# Shaping a minibinder against SecB

The target was the protein-export protein SecB from Thalassospira, with this sequence: MADENTTGAEGAAEQQQQPAANPITIHTQYIKDLSFENPNAPESVALQQQPKINIDVDVEARTTQDQKLHEVTIKINVKADVADKVAFIAELQYGAVVTLNVSDEHRLPVLMIEVPRLLFPYVRKIIADLTADGGFPPLMMQQIDFADLFRKKFAKKMEGQPAGNA

The starting design was a helical minibinder of 75 residues: QSFKEWVKSRAREYVEEILEILKRKGGNNEKAIKIAKEALKYIKLLLENVSKYSREEAMMILQFLRAMINEIEAQ

Here is the predicted structure of the unmutated complex.
């Protein structure tokens, strides 16, 4: 969008919103790991029945060596079965390097929830393309509730961790 | 010591924030209420055990609570 008509024509823009500092800057994105297995080809490709799809999703975040940057990784594991035989297995680890401009209390929520939301369209496309290239109908992943994922992951950590024992 | 008092103060502010959000949403948002009850449970746990948590553990719990509060707001 050309801001020149809204900002450069000051009298025409009734309200000009000053840019807030971006809370998230994504510097780069990349595939860290990608695999596809079709161990029962060619028979698996000719199957007419819909496979039973099991998808596991995980998110990890870490601070990089220079301590300024965070890497967020979405991990996807897909297993498709037909009649108790493997149709395909797909694995993806998709990463991004980000910087944050948020208060300390927001850092982990942003890394574990907001950044994965921003990355997910790319993950969805990669998985769809990978399964299509594998000879199957493209797997279009549904929307992921990353807030719920983080809440459940943290709850499990709290149940397994005695207070005050480090 | 001032860190522990700061954590207690933030936790109490989070209770107030949760209650304000629920007030704005009205009393019939069942999902918001469920998440709020869970958040209040972790706030109680934090307040009861603040002396036992390391600085890193307390900050992680506060960040988790921030995520839950944002989720309540989004309902």
């Amino acid at each position: 969008m050309a801001d020149e008509n809204t900002t450069g024509a000051e009298g025409a823009a009734e309200q000009q919103q000053q840019p807030a500092a971006n809370p998230i800057t994504i510097h780069t994105q990349y595939i860290k790991d990608l695999s596809f297995e079709n161990p029962n080809a060619p028979e698996s490709v000719a199957l007419q029945q819909q496979p039973k799809i099991n998808i596991d999703v995980d998110v990890e975040a870490r601070t990089t060596q220079d301590q300024k940057l965070h890497e967020v990784t979405i991990k996807i594991n897909v297993k498709a079965d037909v009649a108790d035989k493997v149709a395909f297995i797909a694995e993806l680890q998709y990463g991004a390097v980000v910087t944050l401009n948020v208060s300390d209390e927001h850092r982990l929520p942003v890394l574990m929830i907001e950044v994965p939301r921003l990355l997910f369209p790319y993950v969805r496309k990669i998985i769809a393309d990978l399964t299509a290239d594998g000879g199957f109908p493209p797997l279009m992943m549904q929307q992921i509730d990353f807030a719920d994922l983080f809440r459940k992951k943290f709850a499990k950590k709290m149940e397994g961790q005695p207070a005050g024992n480090a | 010591q001032s860190f522990k008092e700061w954590v207690k103060s933030r936790a109490r502010e989070y209770v107030e924030e949760i209650l304000e959000i629920l007030k704005r949403k009205g009393g019939n948002n069942e999902k918001a209420i469920k998440i709020a009850k869970e958040a209040l449970k972790y706030i109680k746990l934090l307040l009861e055990n603040v002396s036992k948590y390391s600085r890193e553990e307390a900050m992680m719990i506060l960040q988790f609570l921030r995520a839950m509060i944002n989720e309540i707001e989004a309902q």

The site on SecB was mostly helical and had two neighbouring parts. One ran from the acidic D104 and E105 through H106 to the nonpolar L108 and P109. The other began at D145, in a loop, and continued along a helix carrying A147, D148, F150, R151, F154, K157 and M158. The binder faced them mainly with its third helix, supported by the first and second.

All the structures were computed, as was every verdict on whether a mutation strengthened, weakened or maintained binding; nothing was measured.

## The third helix and its flanks

The first round combined E38K and Q63R, and the pair was predicted to impair binding severely. In the starting design, E38 on the binder's second helix formed a salt bridge with the target's R151. Q63, on the third helix, lay against the target's E105 and L108 and hydrogen-bonded to the L108 backbone. The variant could not be placed reliably on SecB. Lysine may have repelled R151, or arginine may have fitted poorly where glutamine had been, but the effects could not be separated.

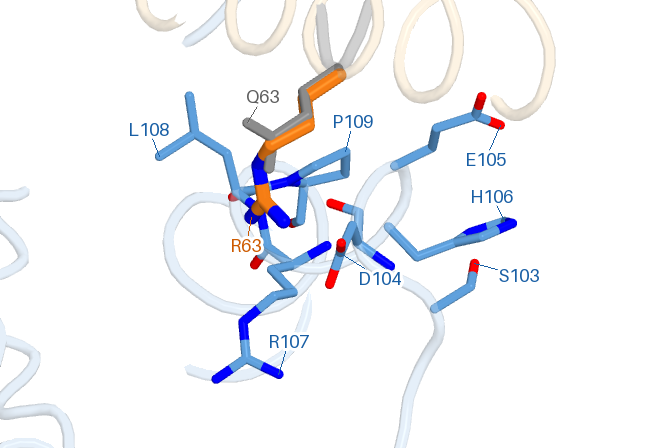
Q63R, with the variant laid onto the earlier design's pose beside target residues S103 to P109; the old side chain is gray, the new one orange and the target's residues blue. In every panel, a dashed line is a polar contact in that particular model; the text counts only contacts that most of the models share.

Next came N70I, on the third helix, which was expected to leave binding about the same. Asparagine and isoleucine both only grazed the target's H106, although the binder's Q63 picked up a contact with the target's D104. The starting design stayed in place.

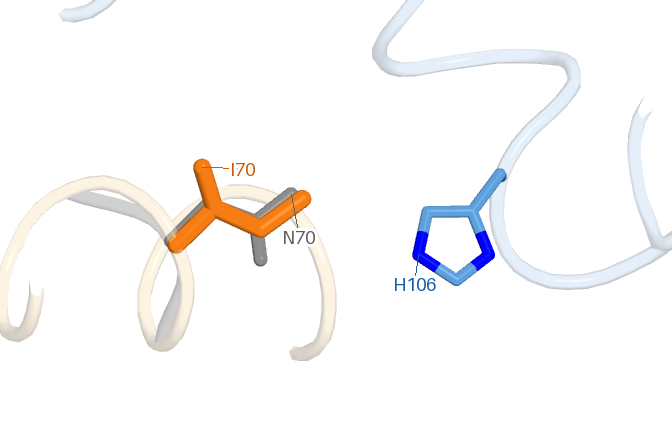
N70I beside the target's H106.

Making F64L and E71W together was expected to hurt badly. On the third helix, F64 had rested against the target's R151 and F154, while E71 touched A147 and formed a salt bridge with R151. No dependable arrangement of the complex emerged. Trading a charge partner for a bulky, neutral tryptophan was a plausible cause, though the smaller side chain at position 64 could also have mattered.

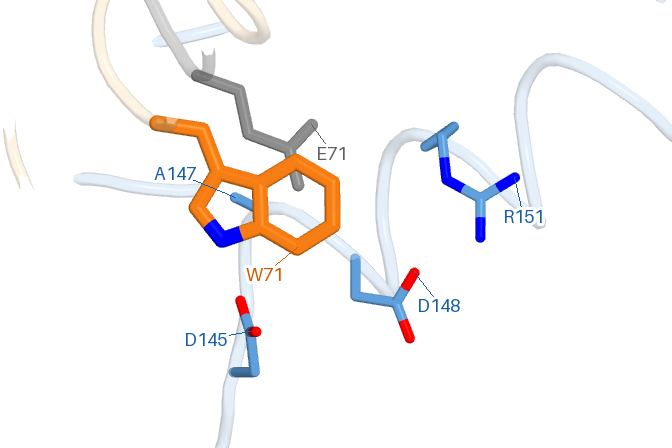
E71W with the target's D145, A147, D148 and R151.

In round four, K52Y on the second helix was predicted to impair binding sharply. The lysine had only brushed G164, near the end of the target chain, and the tyrosine variant had no trustworthy placement. So faint a contact did not explain the loss.

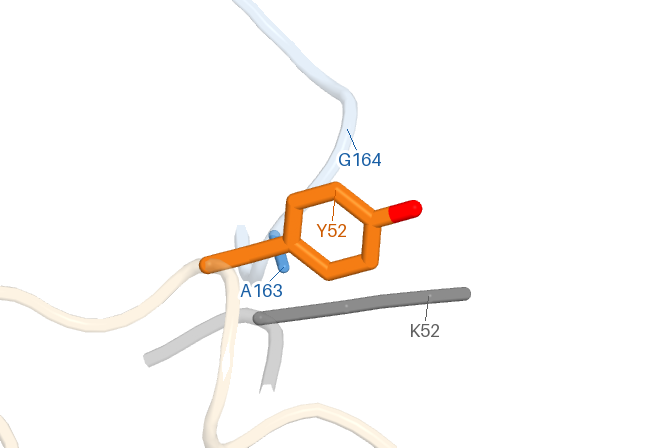
K52Y near the target's A163 and G164.

## Around F154 and the end of the target chain

Round five paired Y14M with F64Q and was predicted to improve binding. On the first helix, Y14 had hydrogen-bonded to the target's E105, and methionine lay against that residue instead. At position 64, phenylalanine had contacted the target's R151 and F154, whereas glutamine settled against F150 and F154. Glutamine is polar, but it is also slender and flexible, and its amide can lie along an aromatic ring.

Elsewhere, the binder's I35 reached the target's R151, Y42 reached F154, and R66 formed a salt bridge with E105, while I61 lost touch with M158. This round alone could not divide the credit. Both mutations were carried forward in the best design so far.

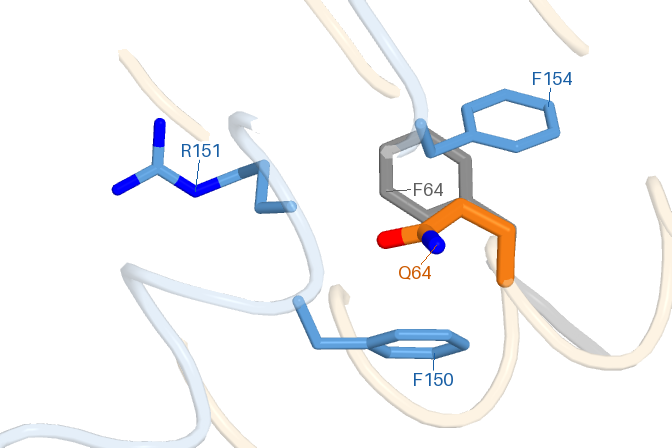
F64Q among the target's F150, R151 and F154.

On that new background, N49L was expected to hurt a great deal. The asparagine, on the second helix, had made only glancing contact with the target's A163, and the leucine variant found no convincing position on SecB. The contacts offered no clear reason.

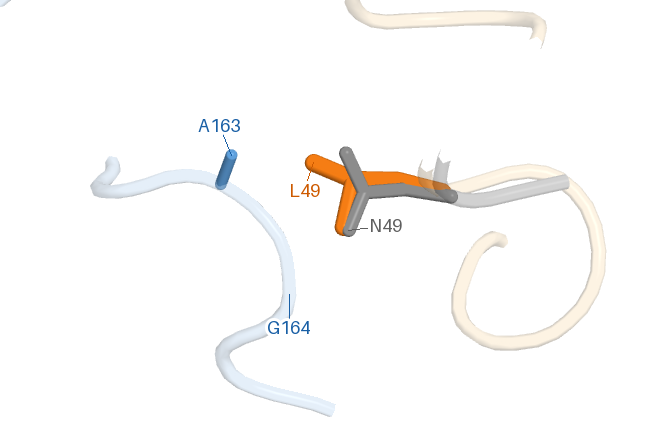
N49L, with the variant laid onto the earlier design's pose, near the target's A163 and G164.

Y42L, on the same helix, was predicted to impair binding heavily. Tyrosine had spanned the target's F154 and M158, but leucine reached only F154. The binder's I35 and E38 also stopped packing against the target's R151, and M60 shifted from the target's L108 to K157. A new hydrogen bond from the binder's Q63 to the backbone of the target's D104 was evidently little compensation. The position seemed to need the reach of an aromatic ring as well as a nonpolar surface.

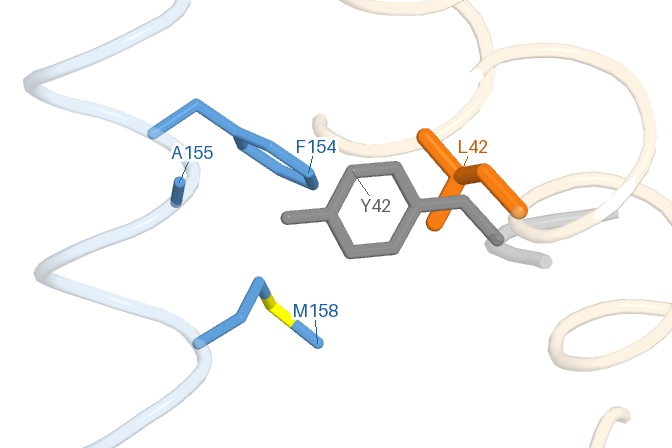
Y42L facing the target's F154, A155 and M158.

## The basic residues R151 and K157 and their surroundings

Round eight tried E38R alone, and it was expected to hurt greatly. The glutamate had both leaned on the target's R151 and paired with its charge; with arginine, the binder's placement became uncertain. Putting one positive side chain opposite another probably turned attraction into repulsion, a reading that also fitted the lysine in round one.

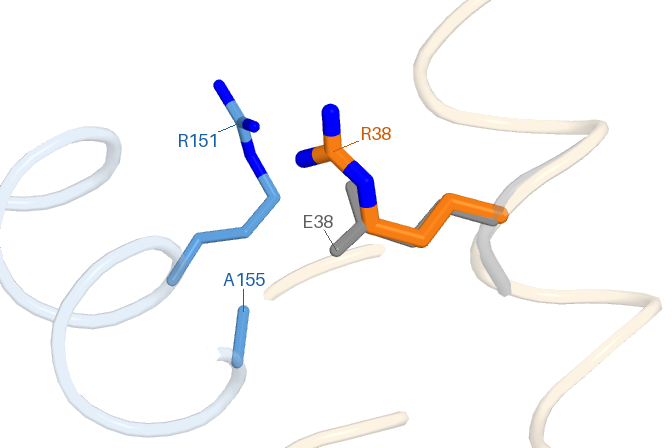
E38R, with the variant laid onto the earlier design's pose, beside the target's R151 and A155.

M60E followed, on the third helix, and was predicted to improve binding. Methionine had made a nonpolar contact with the target's L108. Glutamate instead formed a salt bridge with K157, across the site. A position that had looked hydrophobic thus had a charged partner within reach, and pairing with it was apparently worth more. M60E joined the best design so far.

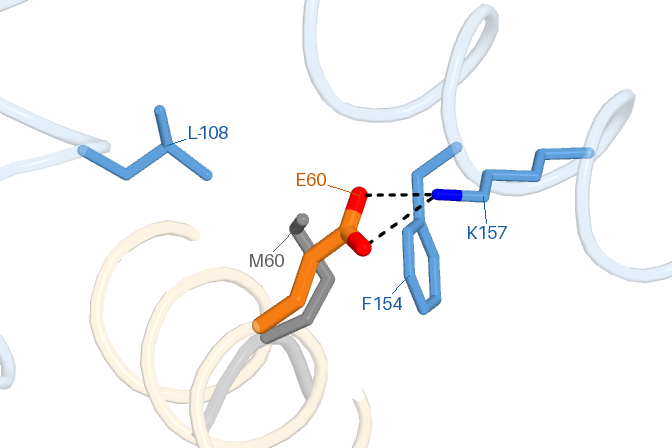
M60E with the target's L108, F154 and K157.

One residue along, I61V made no appreciable difference to predicted binding. Both isoleucine and valine scarcely met the target's F154, so shortening the side chain presumably cost little. The binder's R66 gained a contact with the target's P109, but the mutation was not kept.

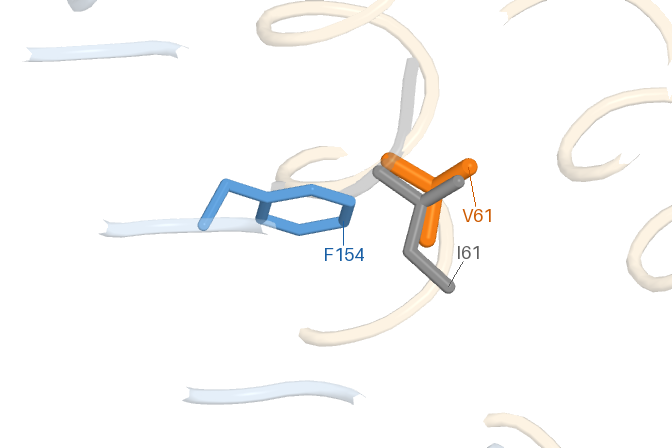
I61V near the target's F154.

## The stretch from E105 to P109

Round eleven reversed a charge on the third helix with R66E, which was predicted to impair binding drastically. Arginine had lain along the target's E105 and H106 and formed a salt bridge with E105. Glutamate still touched both, but now set a negative charge next to E105, and the binder's M59 also came against that residue. Because the packing survived, charge was the likeliest explanation.

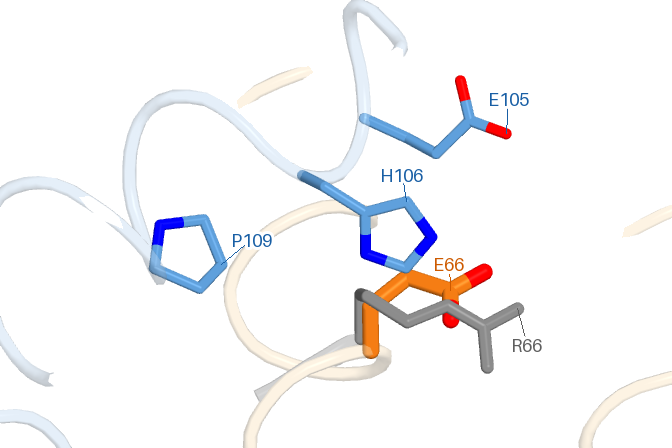
R66E opposite the target's E105, H106 and P109.

N70I was then tried again, now alongside Y14M, M60E and F64Q, and this time it was expected to help. Position 70 still only skimmed the target's H106. The binder's R66 gained a contact with the target's P109, but that had also happened with I61V to no benefit, so the contacts left the gain unexplained. N70I entered the best design so far, showing that a mutation could be neutral in one background and favorable in another.

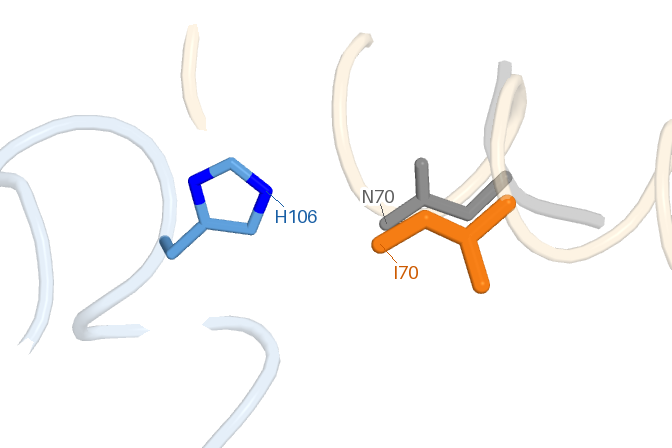
N70I and the target's H106.

## Along the target from D145 to K157

Q64F and M68L, made together on the third helix, were predicted to impair binding. Phenylalanine kept glutamine's contacts with the target's F150 and F154 and added R151, while leucine touched R151 as methionine had. Nearby, the binder's Q63 lost the target's P109, and E71 drew away from A147 and the like-charged D148. The pair may have disturbed the fit of their neighbours, though neither could be blamed from this round alone.

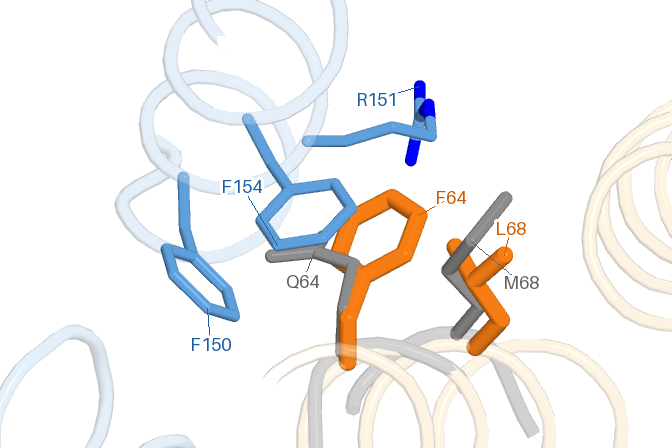
Q64F and M68L against the target's F150, R151 and F154.

With E60K, the prediction was that binding would be strongly impaired. In the best design so far, E60 rested on the target's F154 and formed its salt bridge with K157. Lysine held no lasting contact with SecB, and the hydrogen bond from the binder's Q63 moved from the target's L108 backbone to that of D104. Repulsion by K157 was a natural inference, consistent with the earlier gain from glutamate.

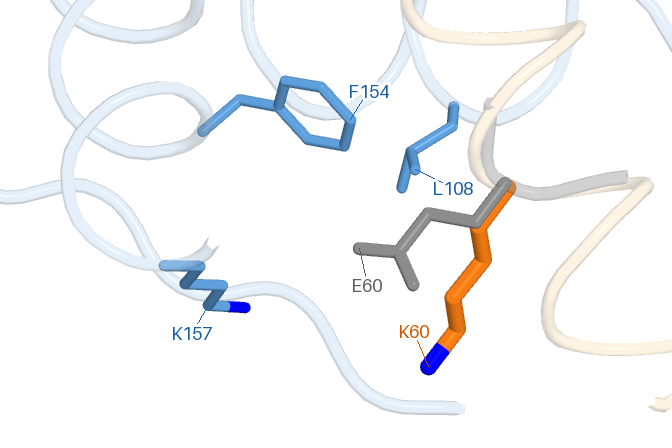
E60K with the target's L108, F154 and K157.

Round fifteen replaced two acids with neutral residues, through E38I and E60Q, and was expected to hurt. Isoleucine still touched the target's R151, and glutamine hydrogen-bonded to K157, but neither could form a salt bridge. The binder's Q63 again switched its backbone partner from L108 to D104. Neutral contacts appeared to be a poorer substitute for charge pairing, although each mutation's share remained unknown.

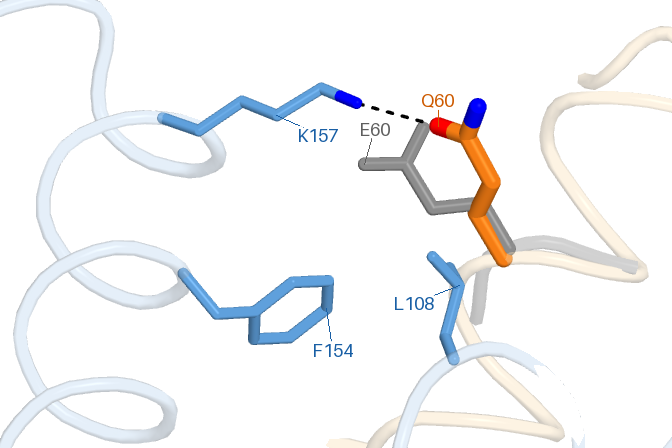
E60Q beside the target's L108, F154 and K157.

Near the end of the third helix, E71Y was predicted to impair binding by a wide margin. Glutamate had sat close to the target's acidic D145 and D148, while packing against A147 and R151 and forming a salt bridge with R151. Tyrosine removed the like-charge pairing, hydrogen-bonded to D145 and lay against D145, A147 and D148. However, it gave up R151, and the binder's E60 lost contact with the target's F154. The salt bridge seemed to outweigh the nearby repulsion, which also fitted the round containing E71W.

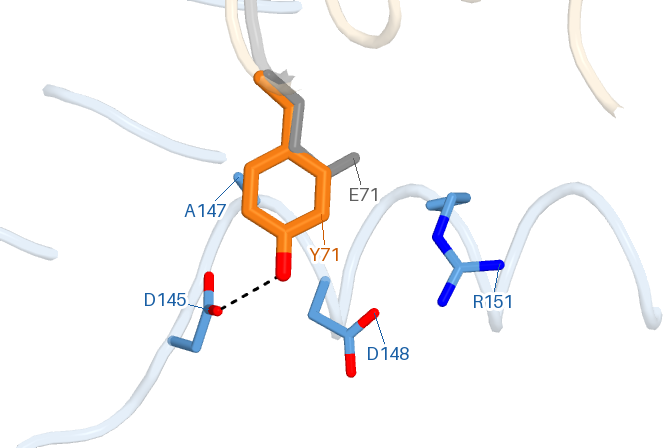
E71Y among the target's D145, A147, D148 and R151.

Q64F by itself was expected to hurt severely. Phenylalanine again added the target's R151 to its contacts with F150 and F154, but the binder's Y42 lost F154 and Q63 lost P109. The rigid ring probably gained its own contact at its neighbours' expense. This isolated the value of Q64, at least in this background. The milder loss in round thirteen hinted that M68L had partly accommodated the ring.

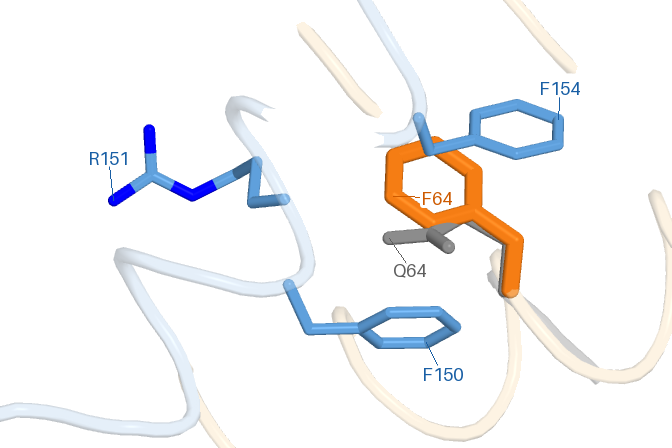
Q64F facing the target's F150, R151 and F154.

## The whole interface

The best design overall came from round twelve and carried Y14M, M60E, F64Q and N70I. It was predicted to bind far better than the starting design, with a confidently modelled interface.

Its sequence was: QSFKEWVKSRAREMVEEILEILKRKGGNNEKAIKIAKEALKYIKLLLENVSKYSREEAMEILQQLRAMIIEIEAQ

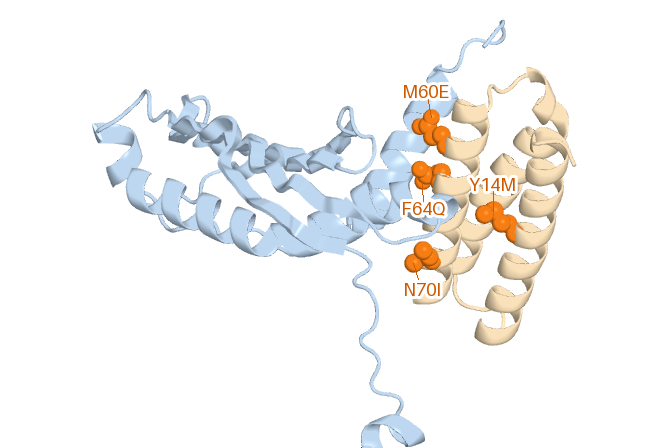
The whole final complex, with the target pale blue, the binder pale orange and the side chains that differ from the start as orange spheres.

Above all, the predictions favored matching the target's charges. That meant glutamates at binder positions 38 and 71 for R151, a glutamate at 60 for K157, and an arginine at 66 for E105, which also paired with the binder's R10. Around the target's F154, they favored the long aromatic side chain of tyrosine at binder position 42 and a flexible glutamine at 64. Isoleucine at 70 was preferred only in the later background. The binder's Q63 hydrogen-bonded to the target's L108 backbone, and its M14, I35, M59, A67 and M68 supplied further packing, though none of these was changed alone.

The predictions argued against reversing or neutralizing the paired charges, shortening Y42 to leucine, or restoring phenylalanine at 64. They also disfavored N49L and K52Y, even though those binder positions hardly met the target. On this surface, a side chain that added contacts of its own could still lower predicted binding, and in such cases a salt bridge or a neighbour's packing had often been lost.